Designing a nanobody against YgiN

A largely helical protein surface poses a problem of mixed chemistry when hydrophobic side chains lie among acidic and polar ones. A binder has to cover the greasy patches while finding partners for the polar groups it takes out of water. Here that surface belongs to quinol monooxygenase YgiN from Alphaproteobacteria, and the binder is a nanobody.

Target sequence: MSKARLLVELDVIPDQADAFVAMFLSEFVSRSRTEDGCEQYELWRDPANPAKMTIIEVWRDQAALDVHLSQSWFGDWAPKMEAMQATPLVVRALASVED

Starting binder: EVQLVESGGGLVQPGGSLRLSCAASGFTLKYYAMSWVRQAPGKGLEWIGRIALYGVTAYNPSLKSLVTISRDNSKNTLYLQMNSLRAEDTATYYCARVKDAIEGTPEEEIKNLDYWGQGTTVTVSS

Structure prediction before any mutation:
Amino acid sequence: MSKARLLVELDVIPDQADAFVAMFLSEFVSRSRTEDGCEQYELWRDPANPAKMTIIEVWRDQAALDVHLSQSWFGDWAPKMEAMQATPLVVRALASVED
Amino acid sequence: EVQLVESGGGLVQPGGSLRLSCAASGFTLKYYAMSWVRQAPGKGLEWIGRIALYGVTAYNPSLKSLVTISRDNSKNTLYLQMNSLRAEDTATYYCARVKDAIEGTPEEEIKNLDYWGQGTTVTVSS
Repeated sequence: MSKARLLVELDVIPDQADAFVAMFLSEFVSRSRTEDGCEQYELWRDPANPAKMTIIEVWRDQAALDVHLSQSWFGDWAPKMEAMQATPLVVRALASVED
Repeated sequence: EVQLVESGGGLVQPGGSLRLSCAASGFTLKYYAMSWVRQAPGKGLEWIGRIALYGVTAYNPSLKSLVTISRDNSKNTLYLQMNSLRAEDTATYYCARVKDAIEGTPEEEIKNLDYWGQGTTVTVSS
């Protein structure tokens, strides 16, 4: 089974960008990194436009990602995340050319 | 209060199709993973499948070709479509919300459910 690799792009409401980073690190990054099969989970932001952000995810396989997307804590925090977004998430599923 | 109410069960002929509904209240369905589970008379619980965020589904391999899970977020409602029904599909069907998912067997999937509906009964009879 190949790895699940995602780039998840979002625009945050500009005056909430720093609060979003603090919330995302505290509630999403910390929990996601403890999950079996999580190989990478990071939040990156565009230095020229700090409200434009990308979540970088690598999971052992699709099954590990499916479990991550099934956690109730994700649902508990998703509305707070969504309220800080200026645009919907854009999820890009990718494969490494070296896989 | 979290509530799940299944409907759409009833009598159906072998080979027929049926769509079950699960109306959710007290939470916004699209943010949570949901499972369907069934229990045939005199048998244990059998996990059918789940649907997670972004519509990602997983199914019990023994049932994968017979069932489809979907949802309509605007109605806060989960669905189970069943096709080519057989007498052995006679059961009470439950929807349930996923709690702390782990990668596991169909038996382990059932242990990770925290809120259950009361069930709707499907009878497949010739």

None of these binders has been made or tested, so all structures and binding effects are predictions. Residues are numbered sequentially along each chain, without an antibody numbering scheme.

All three binding loops meet the target in the starting model. In CDR1, Lys30 and Tyr31 reach target Glu82, and Tyr32 hydrogen-bonds to target Asp76. CDR2 lies over target Asp66, Leu69 and Ser70. CDR3 hydrogen-bonds through its backbone to target Gln71 and Ser72, and its Glu103 forms a salt bridge with target Arg60. Each mutant is built from the best design so far and compared with it.

1. Judge the Tyr32Asn/Lys99Tyr/Asp100Met mutant: does binding to the target drop? Result: Yes, it is predicted to drop. Tyr32 in CDR1 rests against target Ser72 and Gly75 and hydrogen-bonds to Asp76, whereas the shorter asparagine makes no lasting contact. In CDR3, Tyr99 keeps the backbone bonds to target Ser72, and position 100 stays marginal. Losing the Tyr32 ring and hydroxyl is the likeliest cause, though that change is not isolated.

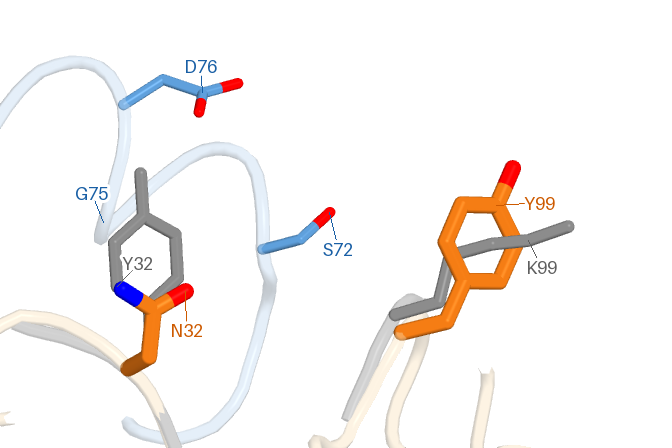
Lys99Tyr and Tyr32Asn are shown with old side chains in gray, new ones in orange, and target Ser72, Gly75 and Asp76 in blue. These views use one predicted model apiece and draw its polar contacts as dashes; a bond that most other predictions lack is treated as absent in the text.

2. Is Ala52Gly/Ala101Gly/Glu103Gly worth making in the binder? Result: Probably not; binding is predicted to fall sharply. Binder position 52 loses its close fit against target Leu69 and Ser70. In CDR3, position 101 loses its packing and its backbone bond to target Gln71, and position 103 its salt bridge to target Arg60. Glycine removes contact surface and may also loosen the loops.

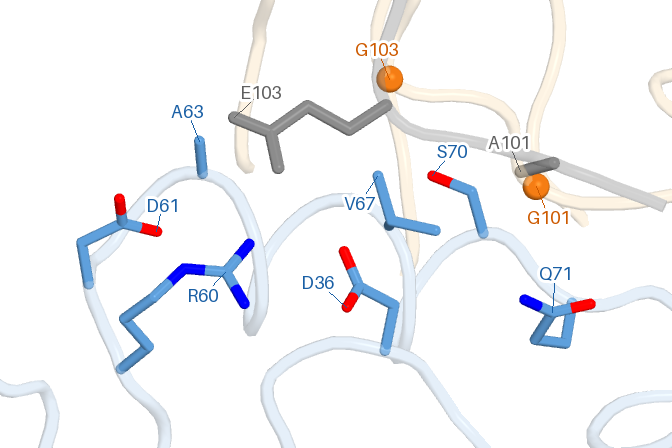
Glu103Gly and Ala101Gly appear with target residues including Arg60, Val67, Ser70 and Gln71.

3. Does the Ala52His/Ile110Leu/Asn112Gly mutant gain or lose affinity for the target? Result: It gains predicted affinity and becomes the best design so far. His52 in CDR2 still covers target Leu69 and Ser70, and its polar ring also hydrogen-bonds to Asp66. Binder positions 110 and 112 make no stable contact, so His52 is the plausible contributor. The gain comes although binder Lys30 loses its salt bridge and Leu53 its backbone bond to target Leu69.

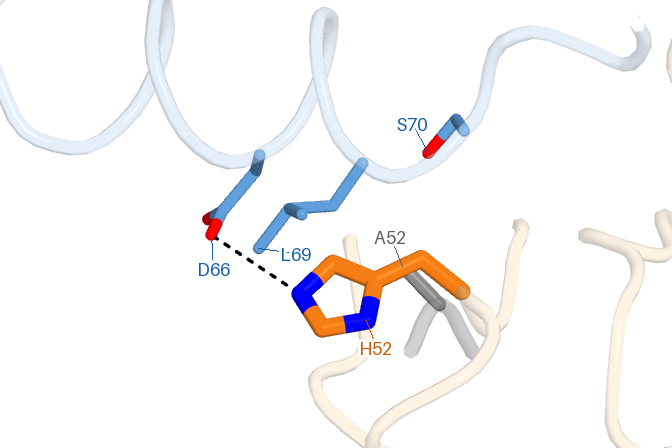
Ala52His is shown beside target Asp66, Leu69 and Ser70.

4. Could you check whether His52Ala/Ile102Lys/Gly112Asn gives the target a stronger partner than the best design so far? Result: No, a weaker one is predicted. Returning to Ala52 removes the hydrogen bond to target Asp66, and recovering the binder's Leu53 backbone bond apparently does not compensate. In CDR3, position 102 only grazes target Val67 with either side chain, and position 112 stays out of steady contact.

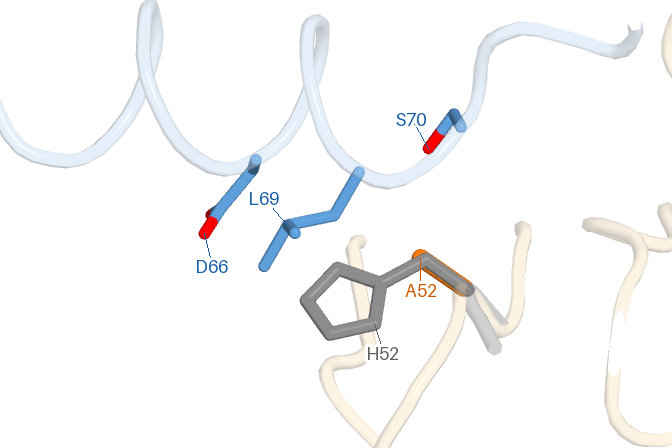
His52Ala is shown with target Asp66, Leu69 and Ser70.

5. Judge Leu29Phe/His52Ala/Asp100Asn: does binding drop? Result: Yes, modelled binding drops. Binder position 29 has no lasting target contact before or after, and position 100 merely brushes target Gln71. The clearest loss is again at binder position 52, where alanine has no polar side chain to offer target Asp66. Meeting this loss in different company strengthens the inference that the bond matters.

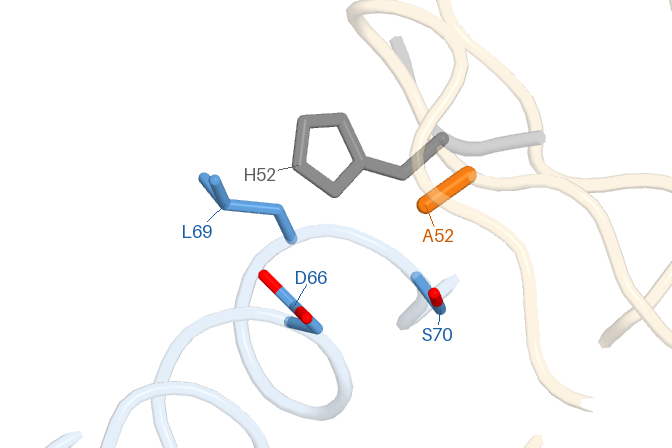
Target Asp66, Leu69 and Ser70 accompany this view of His52Ala.

6. Thinking about Tyr32Asp/His52Gln for the binder: is it worth it? Result: Probably not; a large fall in binding is predicted. The mutant cannot be placed reliably on the target, so its contacts are unknown. Both replaced rings supply packing and a hydrogen bond in the parent design. Asp32 might also be repelled by target Asp76, but that is chemical conjecture.

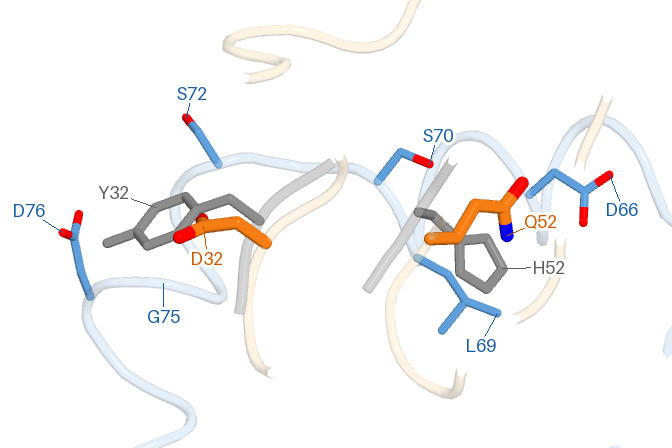
His52Gln and Tyr32Asp appear with target Asp66, Leu69, Ser70, Ser72, Gly75 and Asp76.

7. Does Tyr54Gly/Ile102Gly gain or lose affinity? Result: It gains affinity in the prediction, and both changes carry forward. Gly54 in CDR2 gives up the tyrosine's contact with target Leu69, while position 102 in CDR3 still only skims target Val67. Binder Lys99 and Ala101 also shed some contact. The contacts do not explain this gain; the smaller residues may let the loops settle with less strain.

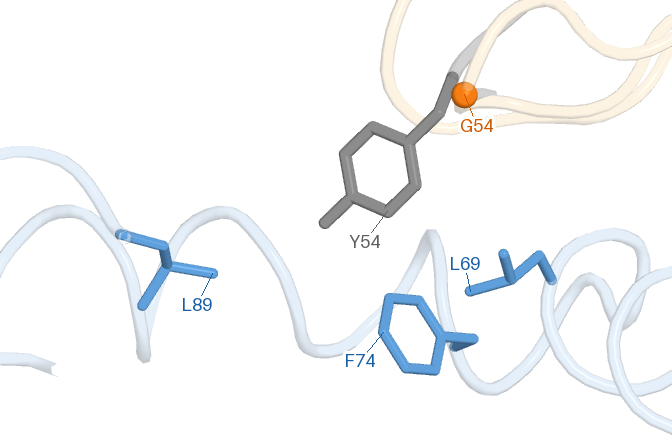
Tyr54Gly is shown with target Leu69, Phe74 and Leu89.

8. Would Tyr32Asn/Leu53Ile/Val98Leu give the target a stronger partner than the best design so far? Result: No, a much weaker one is predicted. Ile53 keeps the fit against target Leu69 and Phe74 and adds a backbone bond, while binder position 98 remains peripheral. Asn32, however, loses the hydrogen bond to target Asp76 and the ring's packing, and neighbouring Tyr31 slips off target Gly75. The damage in CDR1 probably outweighs the contacts regained in CDR2 and CDR3.

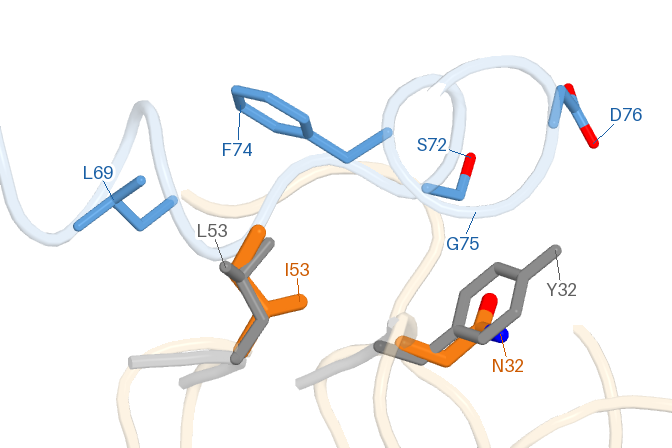
Leu53Ile and Tyr32Asn appear with target Leu69, Ser72, Phe74, Gly75 and Asp76.

9. Judge Tyr31Ala/Asp100Arg/Glu103Arg: does binding drop? Result: Yes, computed binding drops. Tyr31 in CDR1 spans target Gly75, Ala78 and Pro79 and hydrogen-bonds to Glu82, but alanine reaches only Gly75. In CDR3, Arg100 loses the aspartate's hydrogen bond to target Gln71. Arg103 finds a salt bridge with target Asp61, yet now faces the like charge of target Arg60. Any of these changes could contribute.

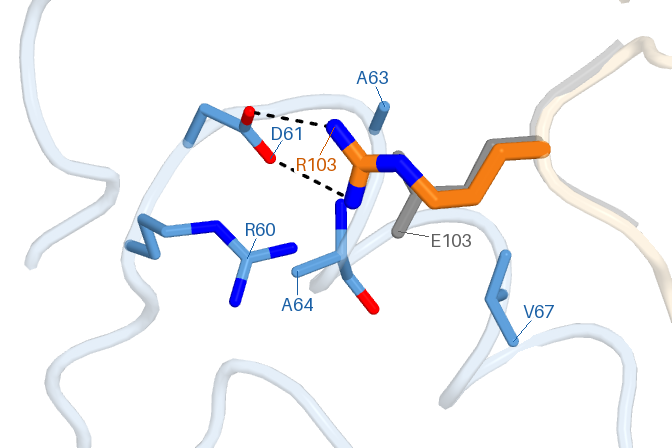
Glu103Arg is shown with target Arg60, Asp61, Ala63, Ala64 and Val67.

10. Is His52Arg/Asp100Asn/Glu108Ala worth making? Result: Probably, yes. A gain in binding is predicted, making this the best design so far. Arg52 turns the hydrogen bond with target Asp66 into a salt bridge while still lying against Leu69 and Ser70. A long chain with a positive tip suits an acid beside a hydrophobic patch, and plausibly drives the gain, though it is not tried alone. In CDR3, Asn100 loses the bond to target Gln71, and position 108 has no steady contact.

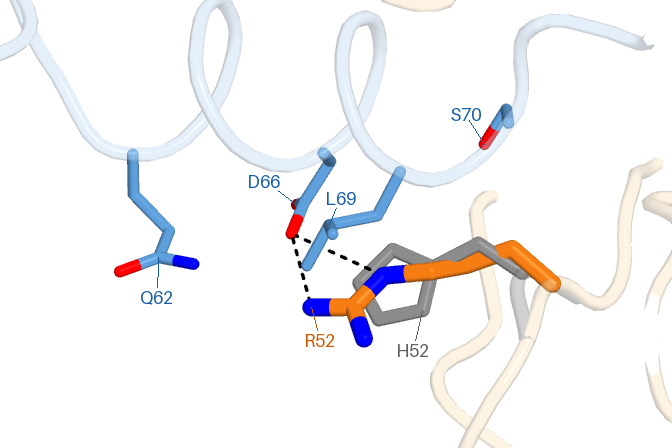
His52Arg is shown with target Gln62, Asp66, Leu69 and Ser70.

11. Does Arg52Gly/Val98Thr gain or lose affinity? Result: It is predicted to lose affinity. With no side chain, Gly52 gives up both the salt bridge to target Asp66 and the close contact with Leu69 and Ser70. Thr98 in CDR3 only brushes target Ser70 and Ser72, as valine does, which points to the missing arginine.

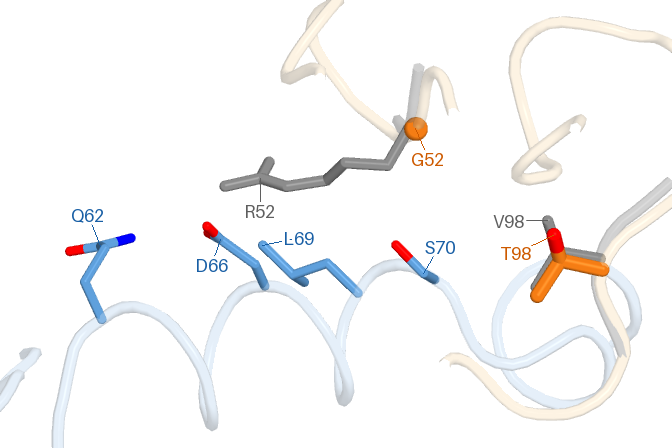
Arg52Gly and Val98Thr appear with target Gln62, Asp66, Leu69 and Ser70.

12. Could you check whether Arg52Ala/Glu109Gln makes a stronger partner than the best design so far? Result: No, it is modelled as a weaker one. Ala52 still meets target Leu69 but cannot pair with Asp66, and binder position 109 has no stable contact either way. Backbone bonds return at binder Leu53 and Lys99, yet seem a poor trade for the salt bridge.

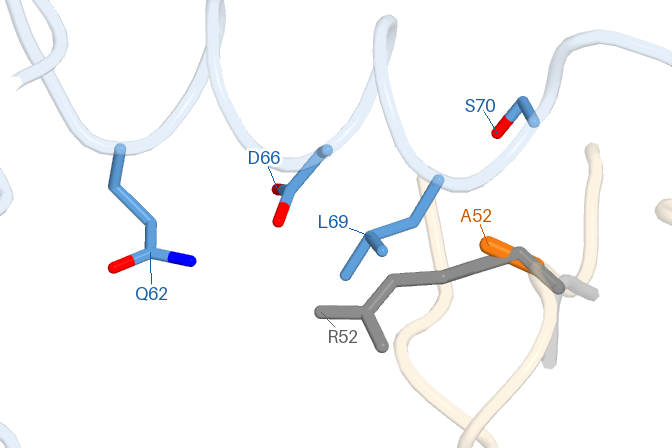
Arg52Ala is shown with target Gln62, Asp66, Leu69 and Ser70.

13. Judge Arg50Lys/Arg52Gln/Gly102Pro: does binding drop? Result: Yes, predicted binding drops steeply. In CDR2, Lys50 keeps the charge but loses the hydrogen bond to target Ser70. Gln52 bonds to that serine instead, but being neutral cannot form a salt bridge with target Asp66. Proline restricts the CDR3 backbone, which may be why adjacent Ala101 loses its hold on target Val67 and Gln71.

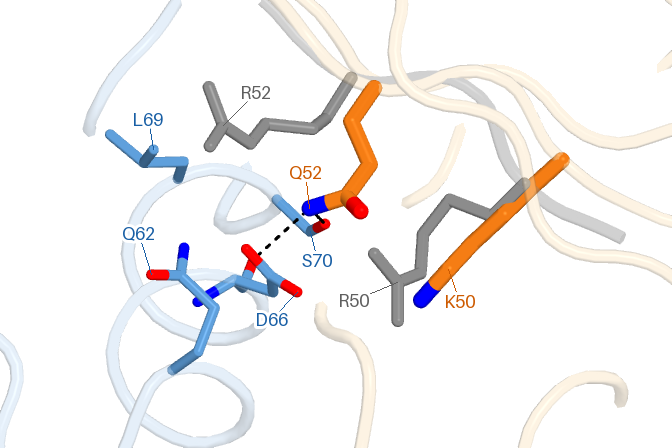
Arg52Gln and Arg50Lys appear with target Gln62, Asp66, Leu69 and Ser70.

14. Thinking about Arg52Thr/Lys99Ser/Asn100Gln: is it worth it? Result: Probably not; binding is expected to fall. The short, neutral Thr52 touches target Asp66 without a salt bridge and no longer covers Leu69 and Ser70, the likely main cost. In CDR3, Ser99 retains the backbone bond to target Ser72 and Gln100 stays marginal, though Ala101 loses its bond to target Gln71.

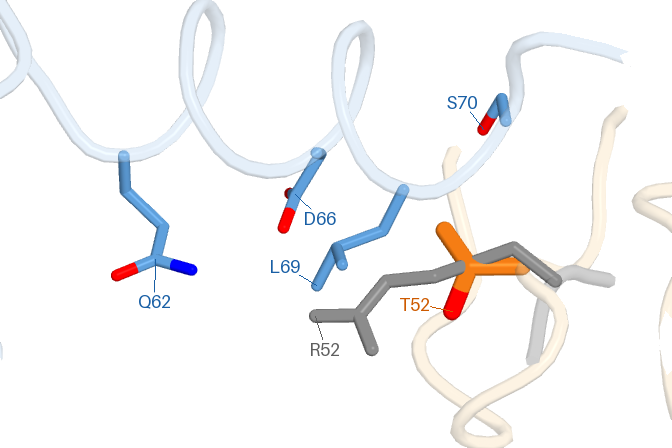
Arg52Thr is shown with target Gln62, Asp66, Leu69 and Ser70.

15. Does Arg52Ala/Glu103Ala gain or lose affinity? Result: It loses computed affinity. CDR2 forfeits its salt bridge to target Asp66 and CDR3 its bridge to target Arg60, and neither alanine preserves the packing of the longer side chain. Binder Ala101 also loses its backbone bond to target Gln71. The shares of the two changes cannot be separated here.

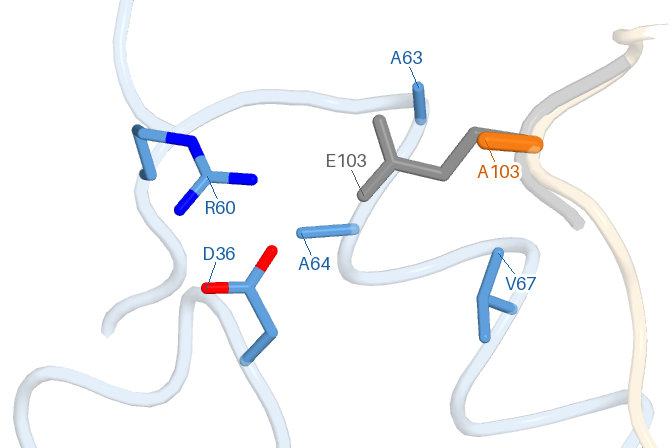
Glu103Ala is shown with target Asp36, Arg60, Ala63, Ala64 and Val67.

16. Would Val98Thr/Asn100Gln give the target a stronger partner than the best design so far? Result: No, a roughly equivalent one is predicted, and the changes are not kept. In CDR3, Thr98 stays peripheral, while Gln100 gains a hydrogen bond to target Gln71 as Ala101 loses its own, perhaps an even exchange. This tolerance suggests that neither change is the main cause of the declines in mutants 11 and 14.

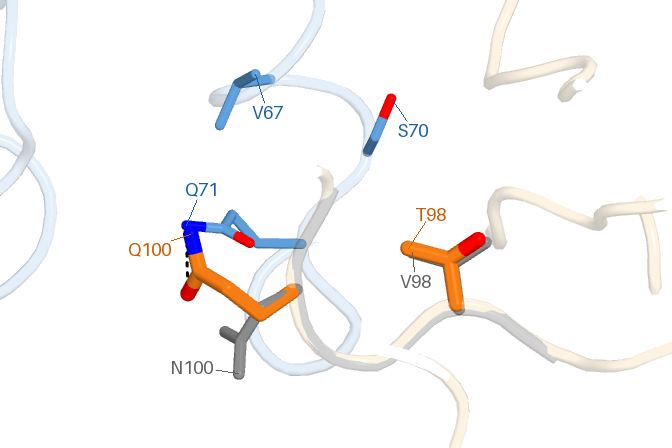
Val98Thr and Asn100Gln appear with target Val67, Ser70 and Gln71.

17. Judge Arg52Ala/Gly102Thr/Glu103Ala: does binding drop? Result: Yes, a large drop is predicted. The salt bridges to target Asp66 and Arg60 vanish, as in mutant 15, which lacks only Gly102Thr and fares less badly. Threonine therefore seems to add a cost in this setting. It merely grazes target Val67, as glycine does, so its contacts offer no explanation; its branched side chain may constrain CDR3.

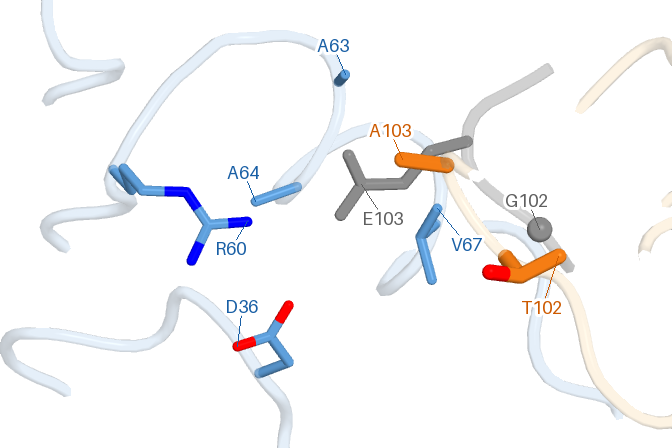
Glu103Ala and Gly102Thr appear with target Asp36, Arg60, Ala63, Ala64 and Val67.

The best design overall is mutant 10, which differs from the start by Ala52Arg/Tyr54Gly/Asp100Asn/Ile102Gly/Glu108Ala/Ile110Leu/Asn112Gly. It is predicted to bind far better than the starting nanobody, and its interface is modelled with confidence.

Final binder: EVQLVESGGGLVQPGGSLRLSCAASGFTLKYYAMSWVRQAPGKGLEWIGRIRLGGVTAYNPSLKSLVTISRDNSKNTLYLQMNSLRAEDTATYYCARVKNAGEGTPEAELKGLDYWGQGTTVTVSS

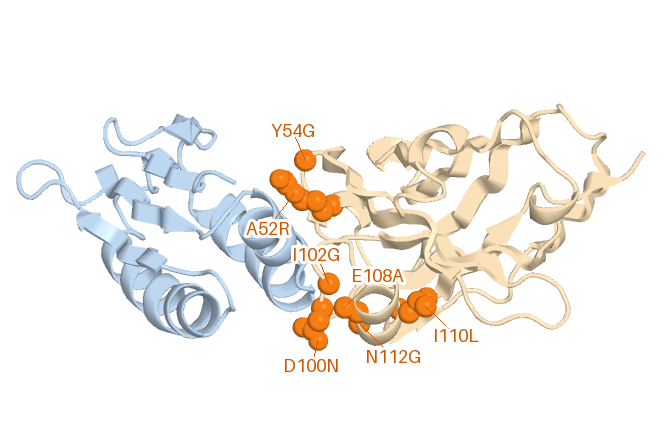
The whole final complex is shown with the target in pale blue, the binder in pale orange and side chains that differ from the start as orange spheres.

For this target, the predictions favor a side chain at binder position 52 that covers target Leu69 and Ser70 while bonding to Asp66. Arginine appears best and histidine next; every mutant that puts alanine, glycine, threonine or glutamine there fares worse. Nearby, binder Arg50 hydrogen-bonds to target Ser70, binder Ala33 rests against the same serine, and binder Leu53 provides a hydrophobic partner for target Phe74.

In CDR1, the predictions favor tyrosines at positions 31 and 32, whose rings lie along the helix and whose hydrogen bonds reach target Glu82 and Asp76. In CDR3, they favor Glu103 opposite target Arg60, Ala101 against target Val67, and a backbone that can bond to target Gln71 and Ser72. Glycines at binder positions 54 and 102 are favored as a pair, for reasons the contacts leave open.

The predictions argue against shrinking those tyrosines, removing or reversing the charges at binder positions 52 and 103, swapping Arg50 for lysine, or putting proline or threonine at position 102. Because every mutant combines changes, these preferences are inferences, firmest at positions 52 and 32, where the pattern recurs.